Student: How does a nanobody grip a site made mostly of loops, where aromatic rings and prolines lie among charged side chains and exposed backbone? The target is a bacterial NUDIX hydrolase.

Target: MHAQPKLTVDAVVFDGEDRLLLIKRKSAPFKGYYALPGGFVEVGETVEQAACRELMEETGVTAKKPQLVGIYSAPGRDPRGHVVSIAFLMELTKATAKAGDDAAAAEFVTDWRSKQLAFDHNKIVSDAVALRRERRK

Starting nanobody: EVKLVESGGGLVQPGGSLRLSCAASGSTLRIKYGGWYRQTPGKQRDLVADISIDGSTDYGDSVKGRFTISRDNTKNTVYLQMNSLKPEDTAVYYCYGLLNMGPIYWGQGTQVTVSS

The two are predicted to dock like this:
Amino acid sequence: MHAQPKLTVDAVVFDGEDRLLLIKRKSAPFKGYYALPGGFVEVGETVEQAACRELMEETGVTAKKPQLVGIYSAPGRDPRGHVVSIAFLMELTKATAKAGDDAAAAEFVTDWRSKQLAFDHNKIVSDAVALRRERRK
Amino acid sequence: EVKLVESGGGLVQPGGSLRLSCAASGSTLRIKYGGWYRQTPGKQRDLVADISIDGSTDYGDSVKGRFTISRDNTKNTVYLQMNSLKPEDTAVYYCYGLLNMGPIYWGQGTQVTVSS
Repeated sequence: MHAQPKLTVDAVVFDGEDRLLLIKRKSAPFKGYYALPGGFVEVGETVEQAACRELMEETGVTAKKPQLVGIYSAPGRDPRGHVVSIAFLMELTKATAKAGDDAAAAEFVTDWRSKQLAFDHNKIVSDAVALRRERRK
Repeated sequence: EVKLVESGGGLVQPGGSLRLSCAASGSTLRIKYGGWYRQTPGKQRDLVADISIDGSTDYGDSVKGRFTISRDNTKNTVYLQMNSLKPEDTAVYYCYGLLNMGPIYWGQGTQVTVSS
């Protein structure tokens, strides 16, 4: 028996006005900071299913066509422990956002480029923006 | 290169005090959010304390009332005052910091041992 990294997902969702869907964290670490919607992958689901599920649970938003942004696996990226995240860029299908039980707020944020996000989420968003630009060509 | 530099650990008797510090060096980047987690042998690491740039703090339940986190933005340094230390506080204390738009940076860890 040996310790294992935990597996999570994060969702990057833009609306039609170039706003980024973010939540505000209710708990340490990074209490009160904006973060991407996301959470742990559960036994019996794919990482894509986890991303859609966590998005709905945390924000009430639905999205489709998860596209891999990257795998974020630095051992220190989460101060709580060794956590790997698989991040997806997803297409919005339902625009009404509201916070779930684990988030202080959920909203589409206009000035997301200037926001310090929790964890390494600024890097995730930067990578997602680069992927998004390539798709528009 | 950006580093977090830790100091202040050591051996102390129960009831004693220590003050840890954690400073960013090698950059003008400000610590936006910082704090300590501690690793106790055989256990999951746990939150000790953290502090945001606006001075908001959070504490682990086992240290509330005994530990105080603070910051000095002119020195780009975060401090942990640990009072009324108990044997159960024995751990490696890791400072961490979220700098402007960057990843989390970690210190090397500092041993705190509370023992007769």

Tutor: It has to cover nonpolar surface while satisfying nearby polar groups. All structures and outcomes here are computed, not measured. Residues are the binder's unless I assign them to the target.

Student: What would you expect from glutamate in place of Tyr33, phenylalanine in place of Asp58 and glutamine in place of Leu98?

Tutor: Weaker predicted binding. Gln98 adds hydrogen bonds to target Gln116, Leu117 and Phe119, but position 33 loses its contact with target Pro29. The new bonds may not repay the cost of burying polar groups.

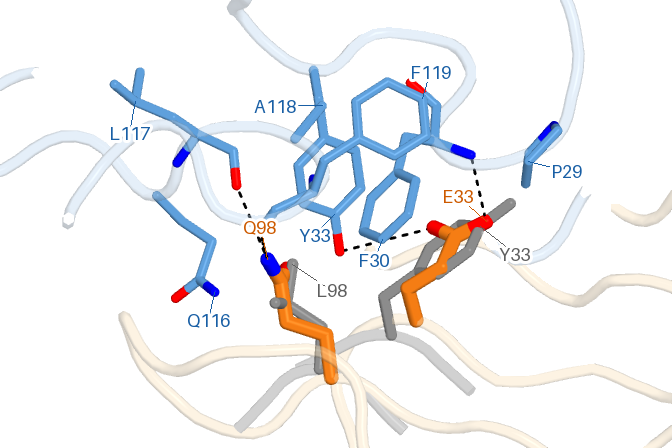
Gln98 and Glu33 near target Phe30 and Gln116, with old side chains gray, new ones orange and the target blue. The close-ups each come from a single predicted structure, whose polar contacts are dashed; the discussion ignores those that don't recur across predictions.

Student: Would I regret ordering histidine in place of Tyr33, methionine in place of Leu98 and tyrosine in place of Asn100?

Tutor: Not really; predicted binding is about the same. His33 still lies against target Phe30 and Tyr33, and Met98 preserves leucine's contacts with target Phe30 and Gln116.

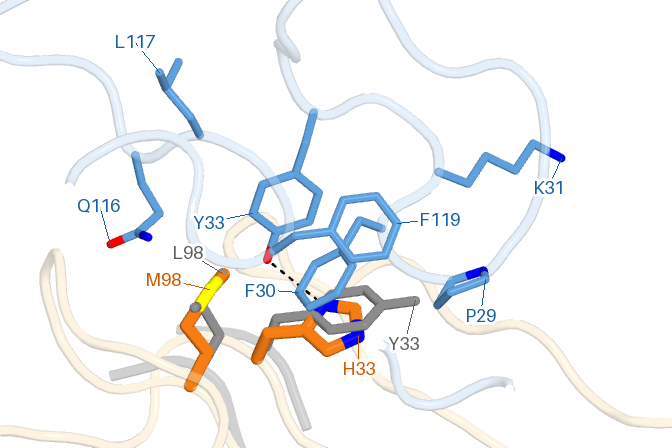
Met98 and His33 with target Phe30, Tyr33 and Gln116.

Student: Should we expect improvement from serine in place of Tyr33, lysine in place of Asp50 and valine in place of Asn100?

Tutor: No, expect a steep decline. No reliable pose emerges, so I can only suspect the lost ring or the reversed charge near target Pro29.

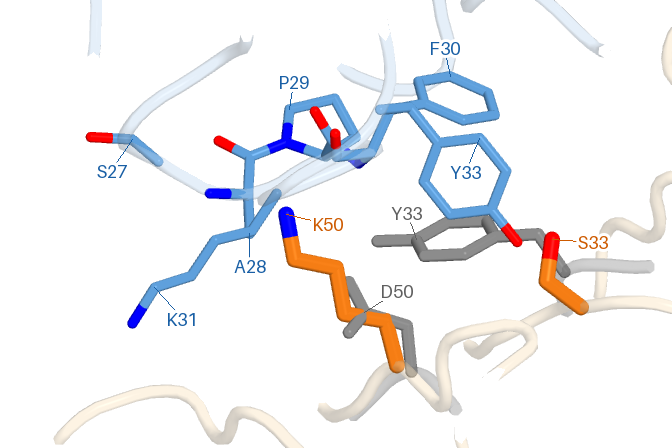
Ser33 and Lys50 laid onto the template's pose, near target Pro29 and Phe30.

Student: How does binding shift with histidine in place of Asp58, aspartate in place of Leu98 and glycine in place of Leu99?

Tutor: Sharply downward in the prediction, with the binder's placement uncertain. Leu98 rests against target Phe30, where a carboxylate would probably be costly to bury.

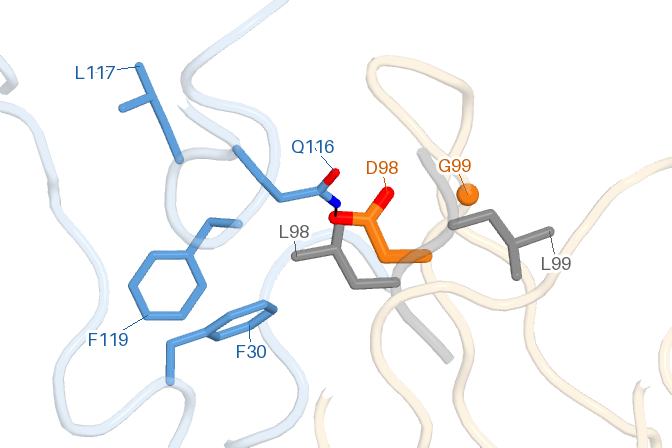
Asp98 and Gly99 with target Phe30 and Gln116.

Student: Is phenylalanine in place of Tyr33, with tyrosine in place of Ile104, likely to hurt?

Tutor: Yes, the predicted loss is large, and the pose is unsettled. Phenylalanine lacks the hydroxyl for bonding to target Phe30's backbone, and tyrosine may crowd Ile104's space between target Phe30, Arg77, Pro79 and Phe119.

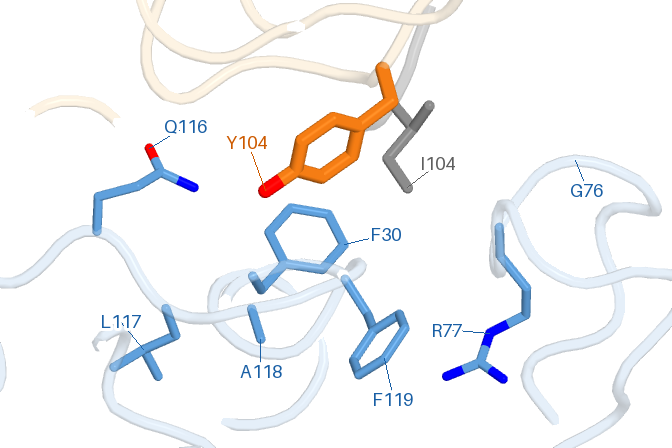
Tyr104 with target Phe30, Arg77 and Phe119.

Student: Gain, loss or neutral: phenylalanine in place of Tyr33, threonine in place of Leu98 and tryptophan in place of Met101?

Tutor: A large predicted loss, without a trustworthy complex. Flexible Met101 lies along target Ser114, Lys115, Gln116 and Asn122, where a rigid indole might not fit, but the other edits could equally be responsible.

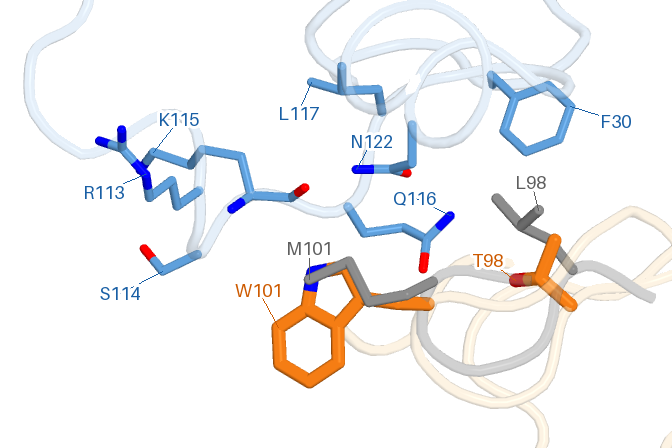
Trp101 and Thr98 with target Phe30, Gln116 and Asn122.

Student: What would you expect from arginine in place of Tyr33 and proline in place of Ile53?

Tutor: Expect much weaker binding. There is no dependable structure, but arginine brings charge to the target's aromatic patch, and proline may distort the binder's CDR2 loop.

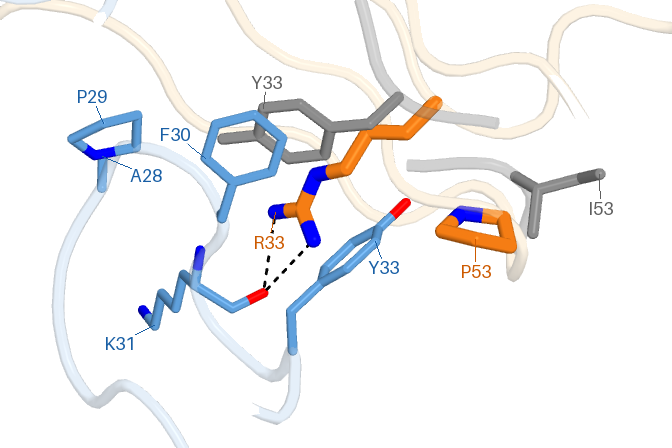
Arg33 and Pro53 with target Phe30 and Tyr33.

Student: Would I regret tryptophan in place of Leu98 and threonine in place of Leu99?

Tutor: Probably; predicted binding worsens. Trp98 reaches further, to target Tyr33 and Leu117, but Met101 loses target Ser114, Lys115 and its backbone hydrogen bond to target Gln116. The extra bulk may displace the CDR3 loop.

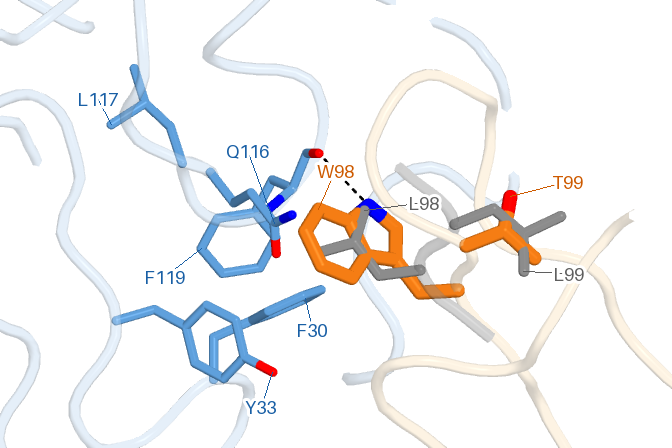
Trp98 and Thr99 with target Phe30, Gln116 and Leu117.

Student: Should tryptophan in place of Asp58, isoleucine in place of Tyr96 and phenylalanine in place of Leu99 improve things?

Tutor: No, expect no meaningful change. Trp58 still meets target Ala28, Ile96 still meets target Pro79, and Phe99 only grazes target Gln116. The new rings find no new partners.

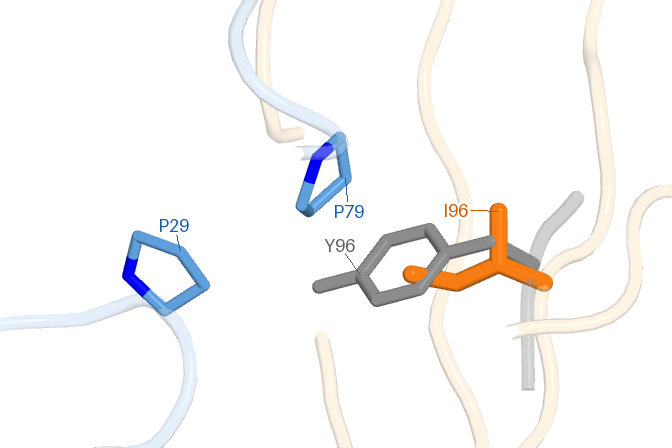
Ile96 with target Pro29 and Pro79.

Student: How does binding shift with methionine in place of Ser52, tryptophan in place of Asp58 and asparagine in place of Met101?

Tutor: Downward, as modelled. Positions 52 and 58 keep their partners, whereas Asn101 only brushes target Gln116 and Asn122. Losing methionine's long nonpolar chain is the likeliest cause.

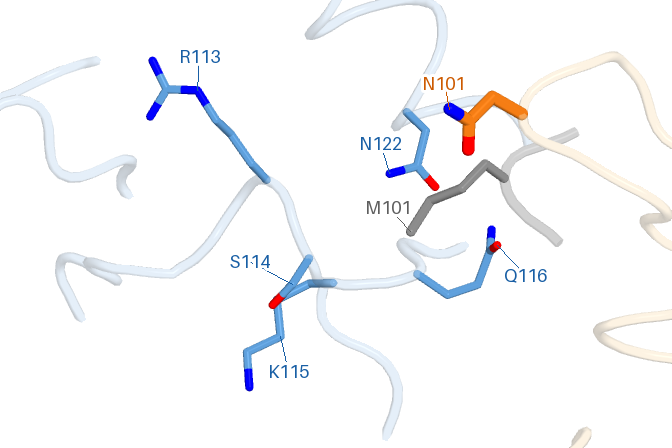
Asn101 with target Ser114, Gln116 and Asn122.

Student: Would asparagine in place of Tyr33, valine in place of Ile53 and proline in place of Leu98 hurt?

Tutor: Yes, badly, by prediction, leaving no convincing pose. Two side chains covering target Phe30 change together, and proline may also strain the backbone.

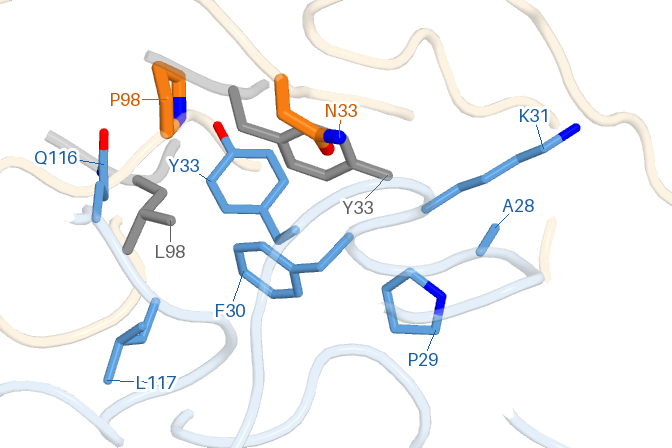
Asn33 and Pro98 with target Phe30, Tyr33 and Gln116.

Student: How would you label glycine in place of Tyr33 with valine in place of Ile53?

Tutor: Neutral in the prediction. Both new residues hydrogen-bond through their backbones to target Tyr33, while Asp50 and Tyr96 pick up target Phe30. Neighbours apparently can compensate for the missing ring.

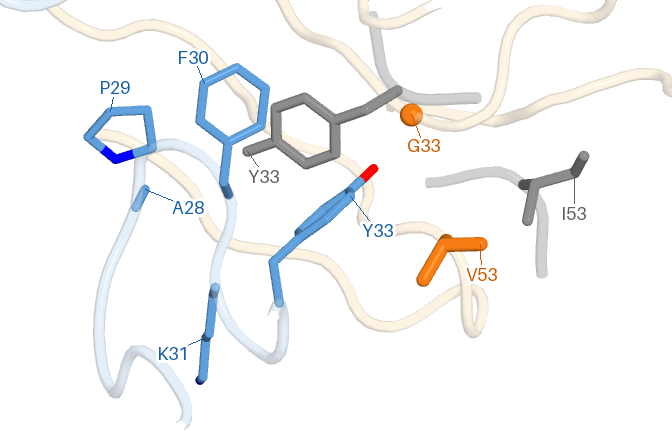
Gly33 and Val53 with target Phe30 and Tyr33.

Student: What would you expect from alanine in place of Tyr33 and aspartate in place of Leu98?

Tutor: Expect far weaker binding, with no credible pose. Since position 33 can tolerate glycine, suspicion falls on Asp98, though this step doesn't isolate it.

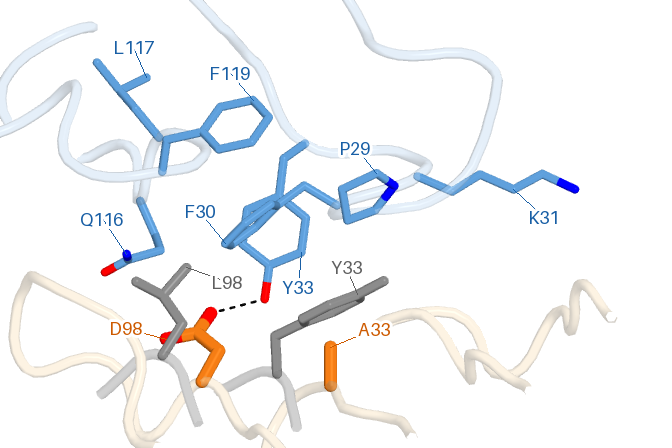
Asp98 and Ala33 with target Phe30, Tyr33 and Gln116.

Student: Would I regret aspartate in place of Asn100 and phenylalanine in place of Gly102?

Tutor: No, predicted binding improves, and both edits enter the template, until now the starting sequence. Where glycine hardly reaches the target, Phe102 lies against target Asn122 and Lys123. Asp100 remains peripheral, so the ring covering that helix is the likelier contributor.

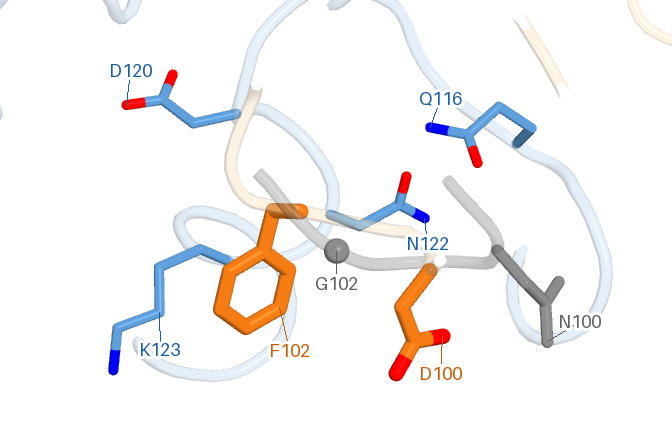
Phe102 and Asp100 with target Gln116, Asn122 and Lys123.

Student: Should glutamine in place of Lys32, asparagine in place of Ser52 and leucine in place of Ile53 improve that template?

Tutor: No, expect a decline. Gln32 bonds to target Tyr33 and Asn52 to target Lys31's backbone, but Lys32's hydrogen bond to target Gln116 and Ile53's to target Tyr33 disappear. The trade seems unfavorable.

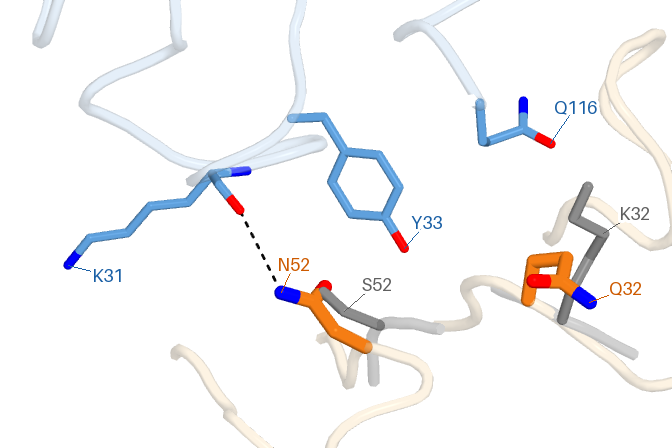
Asn52 and Gln32 with target Lys31, Tyr33 and Gln116.

Student: How does binding shift with proline in place of Asp50, tyrosine in place of Ser52 and alanine in place of Asp58?

Tutor: Steeply downward in the prediction, with the arrangement unresolved. Proline may disrupt the binder's strand, and tyrosine may be too large for serine's spot against target Tyr33.

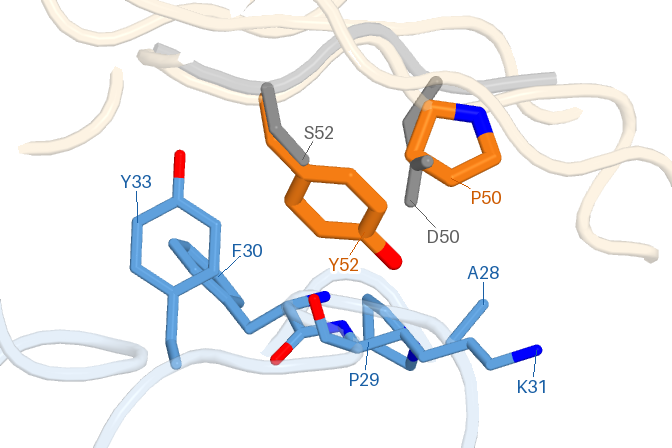
Tyr52 and Pro50 laid onto the template's pose, near target Pro29, Phe30 and Tyr33.

Student: Are glycine in place of Asp54, isoleucine in place of Leu99 and alanine in place of Pro103 likely to hurt?

Tutor: No, they are predicted to help, and all join the template. None of these positions steadily touches the target, before or after. Elsewhere, Lys32 and Arg45 gain hydrogen bonds while Tyr33 loses one. The contacts don't explain the gain; altered loop shape might.

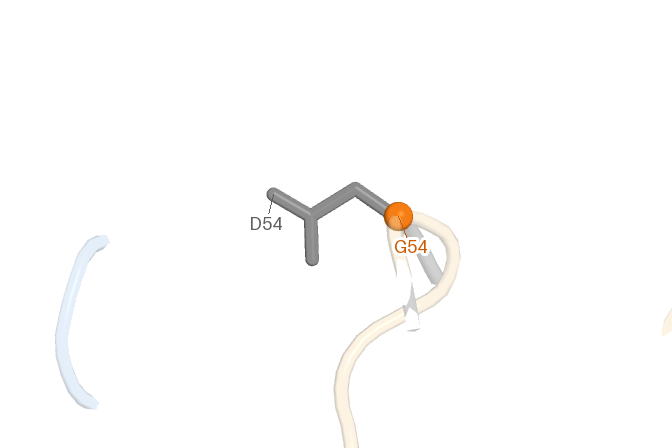
Glycine in place of Asp54, with no target residue close enough to draw.

Student: Gain, loss or neutral: histidine in place of Tyr33, glycine in place of Asp58 and histidine in place of Tyr96?

Tutor: Neutral, as computed, so the template stands. The histidines preserve contacts with target Phe30, Tyr33 and Pro79. Asp58's salt bridge to target Lys31 goes, perhaps offset by Leu47 and Asp50 settling against target Pro29.

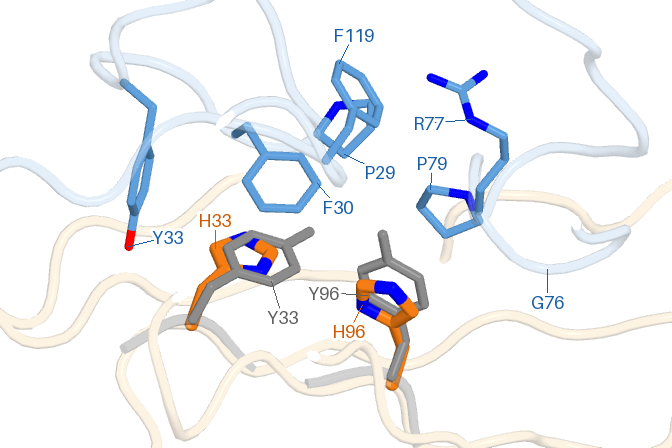
His96 and His33 with target Phe30, Tyr33 and Pro79.

Student: Which design comes out best overall?

Tutor: The template carrying Gly54, Ile99, Asp100, Phe102 and Ala103. Its modelled interface is confident, and its predicted binding is far better than at the start.

Final design: EVKLVESGGGLVQPGGSLRLSCAASGSTLRIKYGGWYRQTPGKQRDLVADISIGGSTDYGDSVKGRFTISRDNTKNTVYLQMNSLKPEDTAVYYCYGLIDMFAIYWGQGTQVTVSS

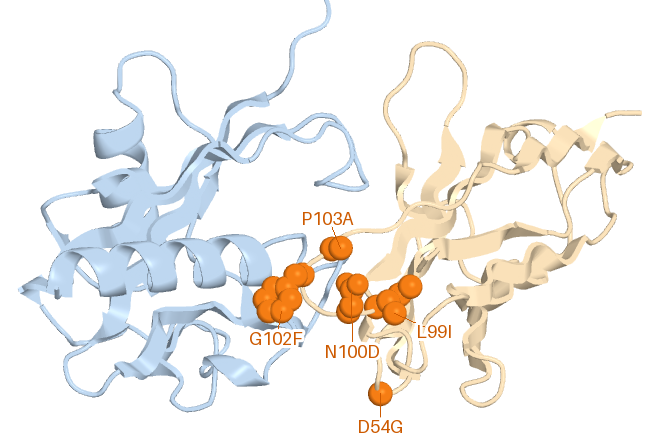
The final complex, target pale blue and binder pale orange, with side chains that differ from the start as orange spheres.

Student: So what does this target want from a binder?

Tutor: The predictions favor a nonpolar CDR3 of well-matched size: leucine or methionine at 98 against target Phe30, Met101 and Phe102 against target Asn122, and Ile104 against target Arg77 and Phe119. Tyr37, Tyr96 and Trp106 surround target Pro79, while Arg45 hydrogen-bonds to that loop's backbone. Lys32, Ser52 and Ile53 hold target Tyr33.

Positions 33, 58 and 96 allow more choice: histidine or glycine at 33, tryptophan or glycine at 58, and isoleucine or histidine at 96 all appear in neutral steps.

The predictions disfavor designs with polar residues, proline or tryptophan at 98, asparagine or tryptophan at 101, tyrosine at 104, larger residues at 52, or proline at 50 or 53. Because every step combines edits, each of these preferences remains an inference.